Nanobody substitutions against UPF0235 protein ENM57_03375

The target is UPF0235 protein ENM57_03375 from a Desulfurococcaceae archaeon.

Target sequence: MTLWVCAVSDDLRNKIMSIIMRNASESGEGVVVTIRVEEDGEEGLFVESDELVYRTPATIGSGRENAALVSFLARTLRIPSSRIDVVYGARERVKRIMISGIDLEELVLKLLRVIRLI

Starting nanobody, numbered sequentially along the chain: EVQLQESGGGLVQAGGSLRLSCAASGSPIFIYNIGWYRQAPGKQREVVAVIKPLGRTEYVDSVKGRFTISRDNAKNTVYLQMNSLKPEDTAVYYCNVVRSYRREPGEWGKGTLVTVSS

Modelled complex:
């Protein structure tokens, strides 16, 4: 392994941060994050094509995918579920999630530790 | 944890110009709201300019058209270009993270003194 591999890893981290920033919007109470939900056998949060993608075994439109997403974010970000709300797209694949009581940079750093790459 | 260091202050005649630098280490500067603040003798510290992660800028009325905040992500640095300086701009200038809800900024640095003589 060479210094080139380390430089690519740093560039990838900054790319992921930039993608998170483009899918997040500051609010007076916290941050609104745009996440696309996909049905899949294994749960996780990913970056695909400049989007944040949550994959879940739950069926889209059932309401279970919303509960799964909120539970996943609460667990992995260590934020109480009472501070996490689906504020748009409850029946859609693309959802907007309000996370209250958090600054944008704090959320970016937390999401960076959670995101998996394909 | 981002760490910020101010530099570029000095003595300048009224009508002159200075450029202040806010160099960041420990974290990429582009994920933060960064503000320049100033504190004149006997007054409270006040924000004068802010740059947001996606590049939007905001200024207080007293410096609009004279001061320009900018960011160089490759150098991990935020700048304040101060033109048409007036004696009332004399202050210690600080940079810090600006929080989107009522949280304290990070730790204050030593600042950089700007003195504008008539």

Every structure and binding effect described here is a computed prediction, and none has been measured.

1. Problem: In the binder's CDR1, Y32 rests against target E105. Y32→H: keep or toss, binding-wise? Solution: Toss; predicted binding worsens. The candidate has no reliable modelled pose, so its contacts are unknown. The smaller, more polar histidine ring may cover the glutamate side chain less well.

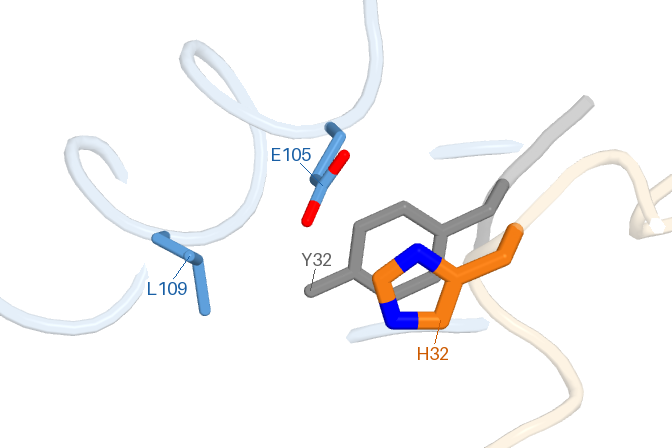
Y32→H near target E105 and L109, with the old side chain in gray, the new one in orange and target residues in blue. Throughout, dashed lines are the polar contacts of just the one model drawn; a bond that most other predictions lack is treated as absent in the text.

2. Problem: In CDR2, binder P53 touches target M21. What does P53→Y do to target engagement? Solution: Engagement is predicted to strengthen, and this candidate becomes the incumbent, the design that further substitutions build on. Tyrosine keeps the M21 contact, reaches target E26 and L104, and hydrogen-bonds to the backbone of target A24. Wider packing with a polar anchor probably explains the gain.

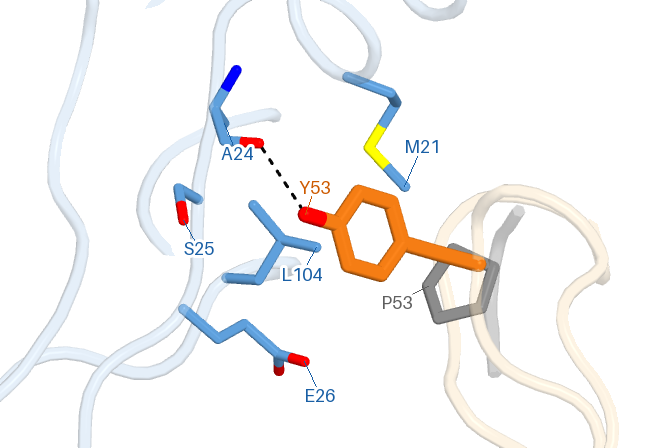
P53→Y among target M21, A24, S25, E26 and L104.

3. Problem: In CDR1, binder P28 lies against target M17, and binder N33 hydrogen-bonds to target E26. May I ask whether P28→S with N33→Y is bad news for binding? Solution: Yes, the prediction is very bad news, and no dependable pose emerges. Serine may loosen the loop, or tyrosine may crowd a site suited to a short amide, but the two effects cannot be separated.

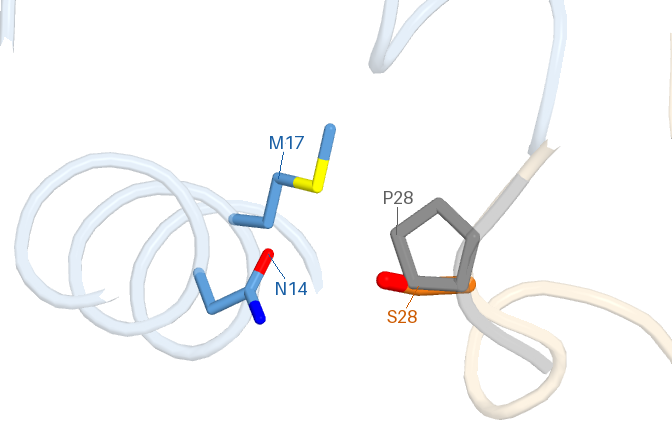
P28→S near target N14 and M17, with the candidate laid onto the earlier design's pose.

4. Problem: Binder I29, in CDR1, has no lasting contact with the target, while binder Y32 leans on target E105. I29→V with Y32→H: keep or toss? Solution: Toss; predicted binding worsens greatly, and the binder cannot be placed with confidence. Histidine is the natural suspect after candidate 1, though this pair says nothing separate about valine.

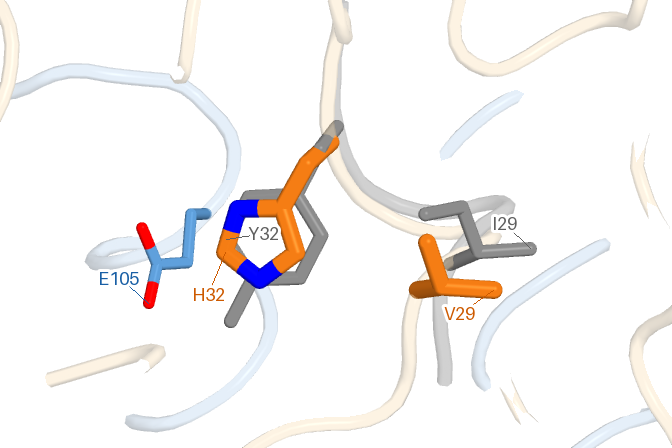
I29→V and Y32→H, with target E105.

5. Problem: Binder Y32 still meets target E105 in the incumbent, which carries Y53. What follows for engagement from Y32→H alone? Solution: Much weaker engagement is predicted, again without a trustworthy pose. Histidine is thus enough to cause a large loss without the valine, and the improved CDR2 does not compensate for it.

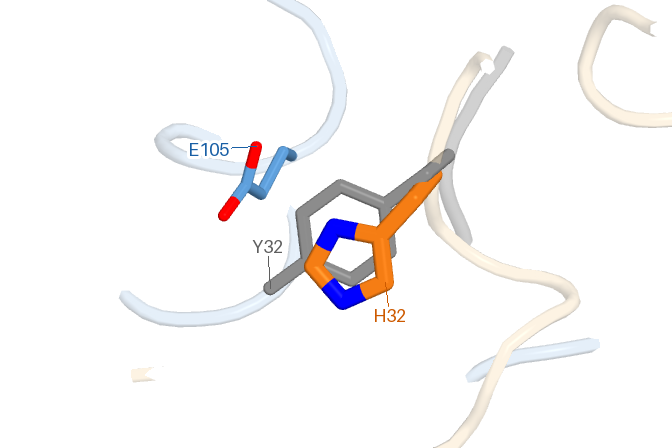
Y32→H beside target E105.

6. Problem: In CDR3, binder R99 touches target D103 and forms a salt bridge with target E105. Binder Y101 lies against target E29 and G101. Is R99→Y with Y101→D bad news for binding? Solution: Yes, predicted binding falls sharply, and the pose is uncertain. Removing a positive charge and adding a negative one plausibly suits this acidic surface poorly, although neither substitution can be blamed individually.

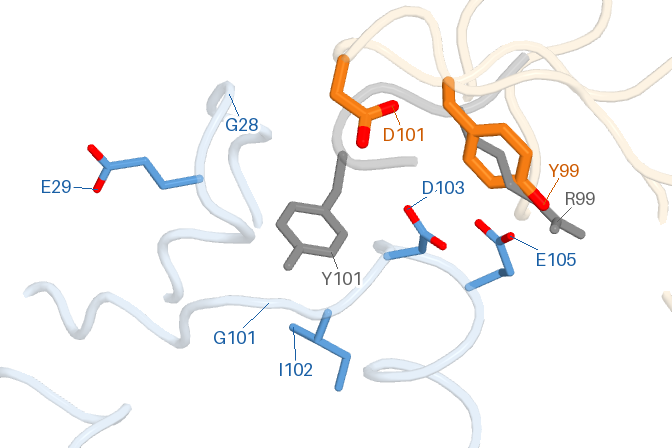
R99→Y and Y101→D laid onto the earlier pose, near target E29, G101, D103 and E105.

7. Problem: Binder T57, in CDR2, makes no persistent contact with the target. T57→I: keep or toss? Solution: Either; predicted binding is about the same, and the incumbent retains threonine. Isoleucine also finds no steady partner, which probably explains the indifference. Elsewhere, binder R103 gains a contact with target D103, to no evident benefit.

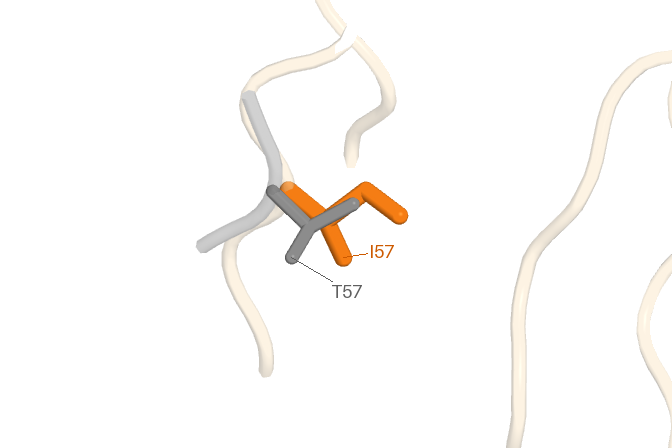
T57→I, with no target residue close enough to draw.

8. Problem: Binder Y53 touches target M21, E26 and L104 and hydrogen-bonds to the A24 backbone, while binder Y101 meets target E29 and G101. Can you predict the consequence of Y53→P with Y101→N? Solution: Engagement is expected to weaken. Proline retains only the M21 contact. Asparagine still touches target E29 and adds hydrogen bonds to target D103 and the I102 backbone. Undoing the gain of candidate 2 could account for the loss, leaving asparagine's own effect unresolved.

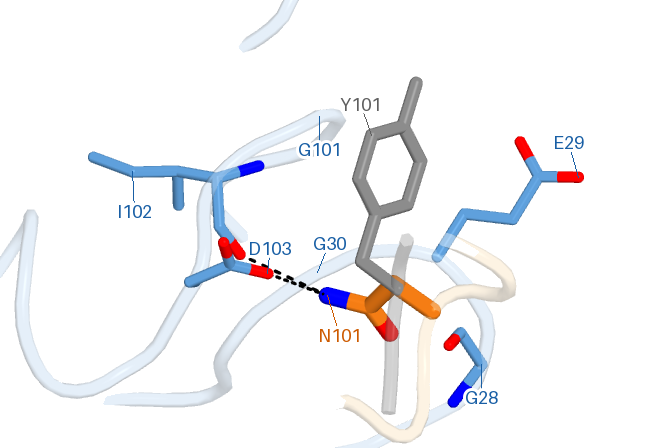
Y101→N among target G28, E29, G30, G101, I102 and D103.

9. Problem: In CDR1, binder F30 sits on a target helix at N14, M17 and S18, and binder Y32 meets target E105. Would you call F30→W with Y32→M bad news? Solution: Yes, predicted binding declines. Tryptophan keeps N14 and M17 but loses S18, and methionine only grazes E105. Binder S27 gains a hydrogen bond to target E105, and binder Y53 shifts its hydrogen bond from the backbone of target A24 to that of E26. Poorer packing at either substituted site may outweigh the added bond.

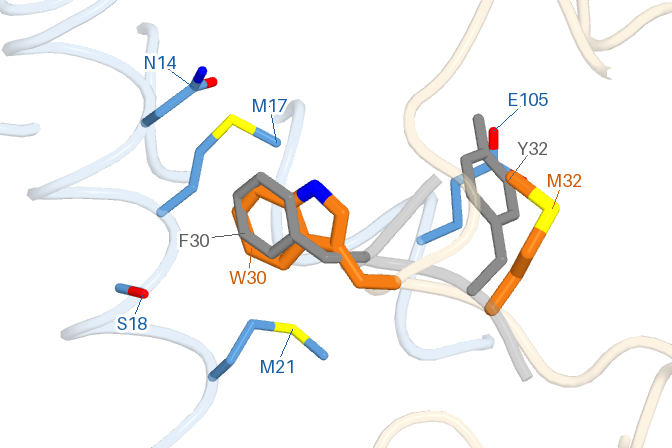
F30→W and Y32→M with target N14, M17, S18, M21 and E105.

10. Problem: The ring of binder F30 covers target N14, M17 and S18. F30→M: keep or toss, binding-wise? Solution: Toss; computed binding is far worse, with no convincing pose. Methionine is hydrophobic too, so the helix may need the flat, rigid shape of phenylalanine as well as its nonpolar character.

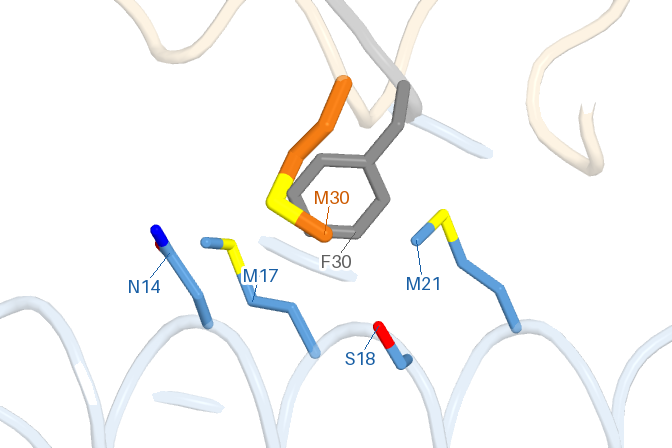
F30→M beside target N14, M17, S18 and M21.

11. Problem: Take binder F30 again, against target N14, M17 and S18. How does F30→Y affect engagement? Solution: Far weaker engagement is predicted, and no pose is secure enough to supply contacts. Tyrosine adds only a hydroxyl, which might lack room or a hydrogen-bonding partner. An aromatic ring alone is apparently insufficient here.

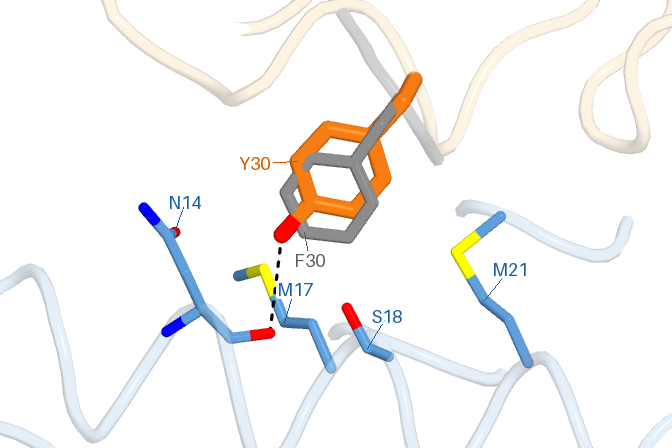
F30→Y beside target N14, M17, S18 and M21.

12. Problem: Binder I29 has no steady partner on the target, whereas binder Y53 contacts target M21, E26 and L104 and bonds to the A24 backbone. May I ask whether I29→V with Y53→A is bad news? Solution: No, it is very good news for predicted binding, and both substitutions enter the incumbent. Valine makes no lasting contact, and alanine merely brushes M21 and L104. The gains lie elsewhere: binder K52 forms a salt bridge with target E26, binder L54 meets target L104, and binder P28 reaches target N14. A small residue at 53 may let its neighbours approach, but valine could also reshape CDR1, so the credit belongs to the pair.

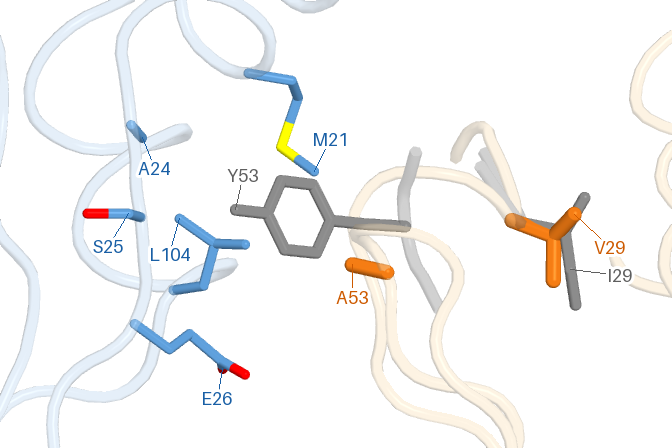
Y53→A and I29→V, with target M21, A24, S25, E26 and L104.

13. Problem: In this new incumbent, binder Y32 still rests on target E105. Y32→H: keep or toss in this setting? Solution: Toss; predicted binding worsens. Histidine does touch E105, but binder P28 loses target N14, binder I31 loses target V108, and binder N33 loses its hydrogen bond to target E26. This suggests that tyrosine helps position the rest of CDR1.

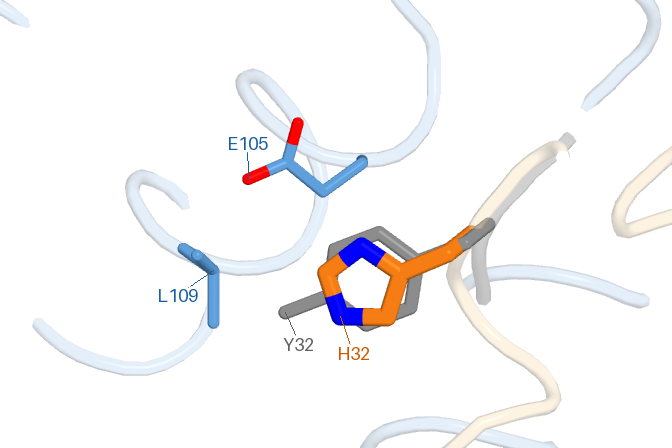
Y32→H near target E105 and L109.

14. Problem: Binder A53 lightly brushes target M21 and L104. What do you predict for engagement after A53→F? Solution: Much weaker engagement is expected, and the pose is unresolved. The ring may obstruct the close approach of binder K52 and L54. Size cannot be the whole story, since tyrosine improves on proline in candidate 2, but that tyrosine has a hydrogen-bonding hydroxyl and sits in a binder that still carries I29.

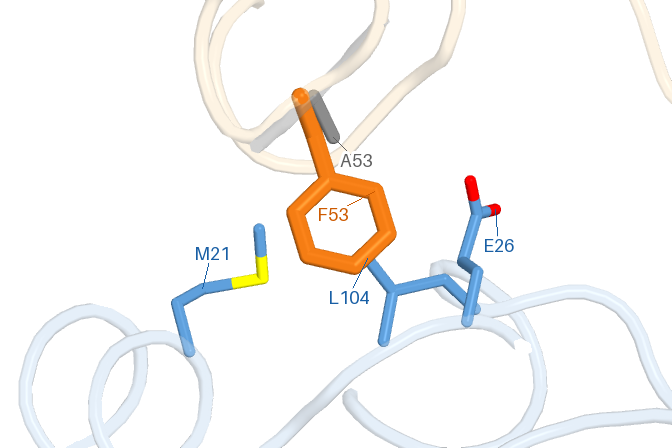
A53→F laid onto the earlier pose, with target M21, E26 and L104.

15. Problem: Binder R99 lies against target D103 and pairs its charge with target E105. Is R99→E bad news for binding? Solution: Yes, modelled binding drops steeply, and no reliable pose remains. The substitution would put a negative charge beside two acidic target residues, making repulsion the likely cause.

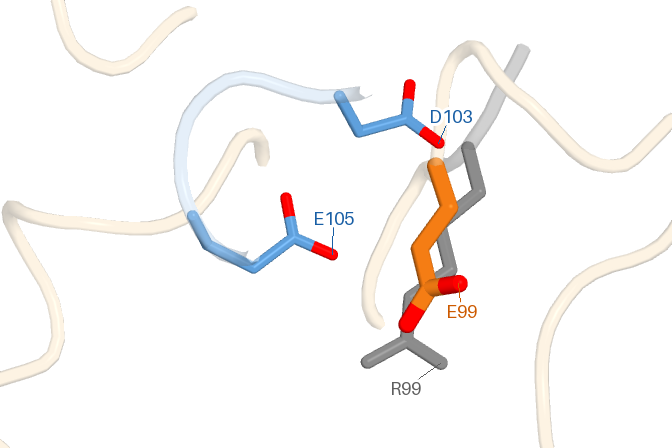
R99→E laid onto the earlier pose, with target D103 and E105.

16. Problem: Return to binder A53 and its faint contact with target M21 and L104. A53→M: keep or toss? Solution: Toss; predicted binding is much worse, and the binder's placement is uncertain. Even a flexible hydrophobic chain fares poorly, which suggests that this incumbent leaves little spare room at 53.

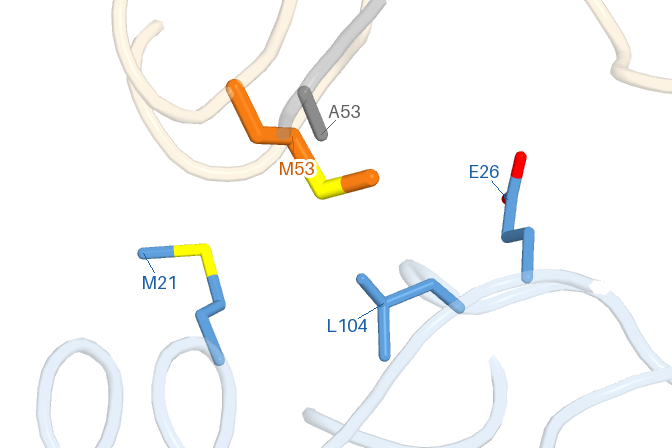
A53→M near target M21, E26 and L104.

17. Problem: Binder Y101 now hydrogen-bonds to the backbone of target G28 and G30 and touches target G30, G101, I102 and D103. Its own backbone also bonds to D103. What is the consequence of Y101→R for engagement? Solution: Stronger engagement is predicted, and this candidate becomes the incumbent. The new arginine has no steady target contact, and binder R99 loses its salt bridge to target E105. However, binder R102 now lies against target G101, hydrogen-bonds to its backbone and forms a salt bridge with target E106. A rearranged CDR3 and extra positive charge near an acidic patch may explain what the contacts at binder position 101 cannot.

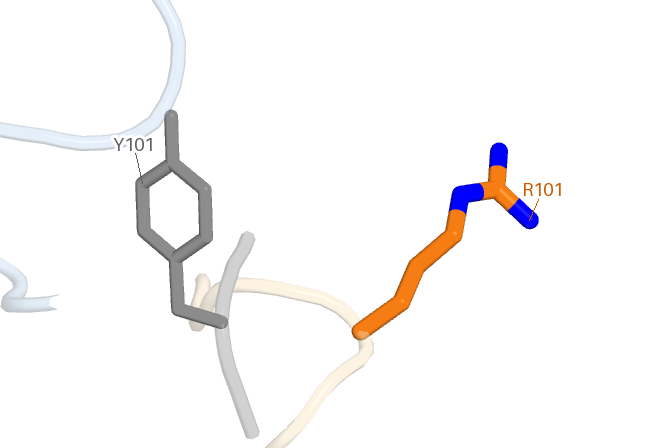
Y101→R, with the old binder laid onto the new pose and no target residue close enough to draw.

18. Problem: Binder F30 covers target N14, M17, S18 and M21, while binder R103, in CDR3, forms salt bridges with target D103, E105 and E106. Would F30→D with R103→G be bad news? Solution: Yes, predicted binding is far poorer, with no credible pose. One substitution puts a charge on a partly hydrophobic helix face, and the other removes a partner for three acidic residues. Either could be costly, and their shares are unknown.

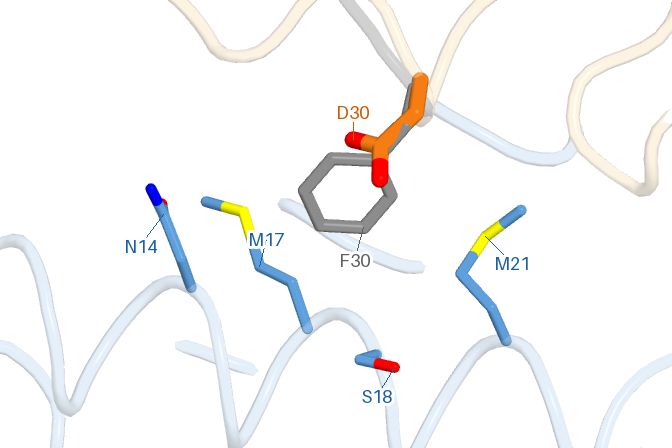
F30→D laid onto the earlier pose, with target N14, M17, S18 and M21.

The best design overall is candidate 17. It carries I29→V, P53→A and Y101→R relative to the starting nanobody, and its predicted binding is far better, with a confidently modelled interface.

Final sequence: EVQLQESGGGLVQAGGSLRLSCAASGSPVFIYNIGWYRQAPGKQREVVAVIKALGRTEYVDSVKGRFTISRDNAKNTVYLQMNSLKPEDTAVYYCNVVRSRRREPGEWGKGTLVTVSS

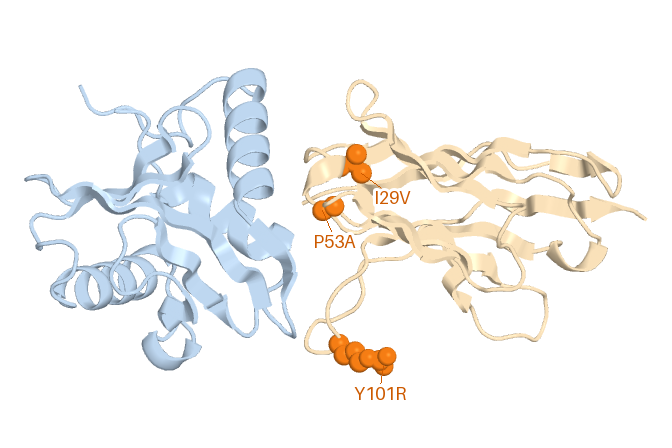
The whole final complex, with the target in pale blue, the binder in pale orange and the side chains that differ from the start as orange spheres.

What, then, does this target want from a binder? On its helices, the predictions favor closely fitted, largely nonpolar packing from CDR1. Binder P28 and F30 cover the surface around target N14 and M17, while binder I31 spans target M17, M21, E105, V108 and L109. Binder Y32 rests on target E105 and appears to support the loop. Methionine or tyrosine at binder position 30 and histidine at 32 are best avoided.

Around target E26, the favored arrangement has a hydrogen bond from binder N33 and a salt bridge from binder K52, with binder L54 packed against target M21, S25 and L104. The predictions prefer a small alanine at binder position 53, together with valine at 29. In that setting, phenylalanine and methionine at 53 are strongly disfavored.

At the acidic patch of target D103, E105 and E106, the predictions favor a positively charged CDR3. Binder R102 and R103 supply the salt bridges, and binder S100 hydrogen-bonds to target D103. Arginine at binder position 101 is favored even without a steady contact of its own, whereas both candidates that bring an acidic residue into this loop are predicted to bind far worse.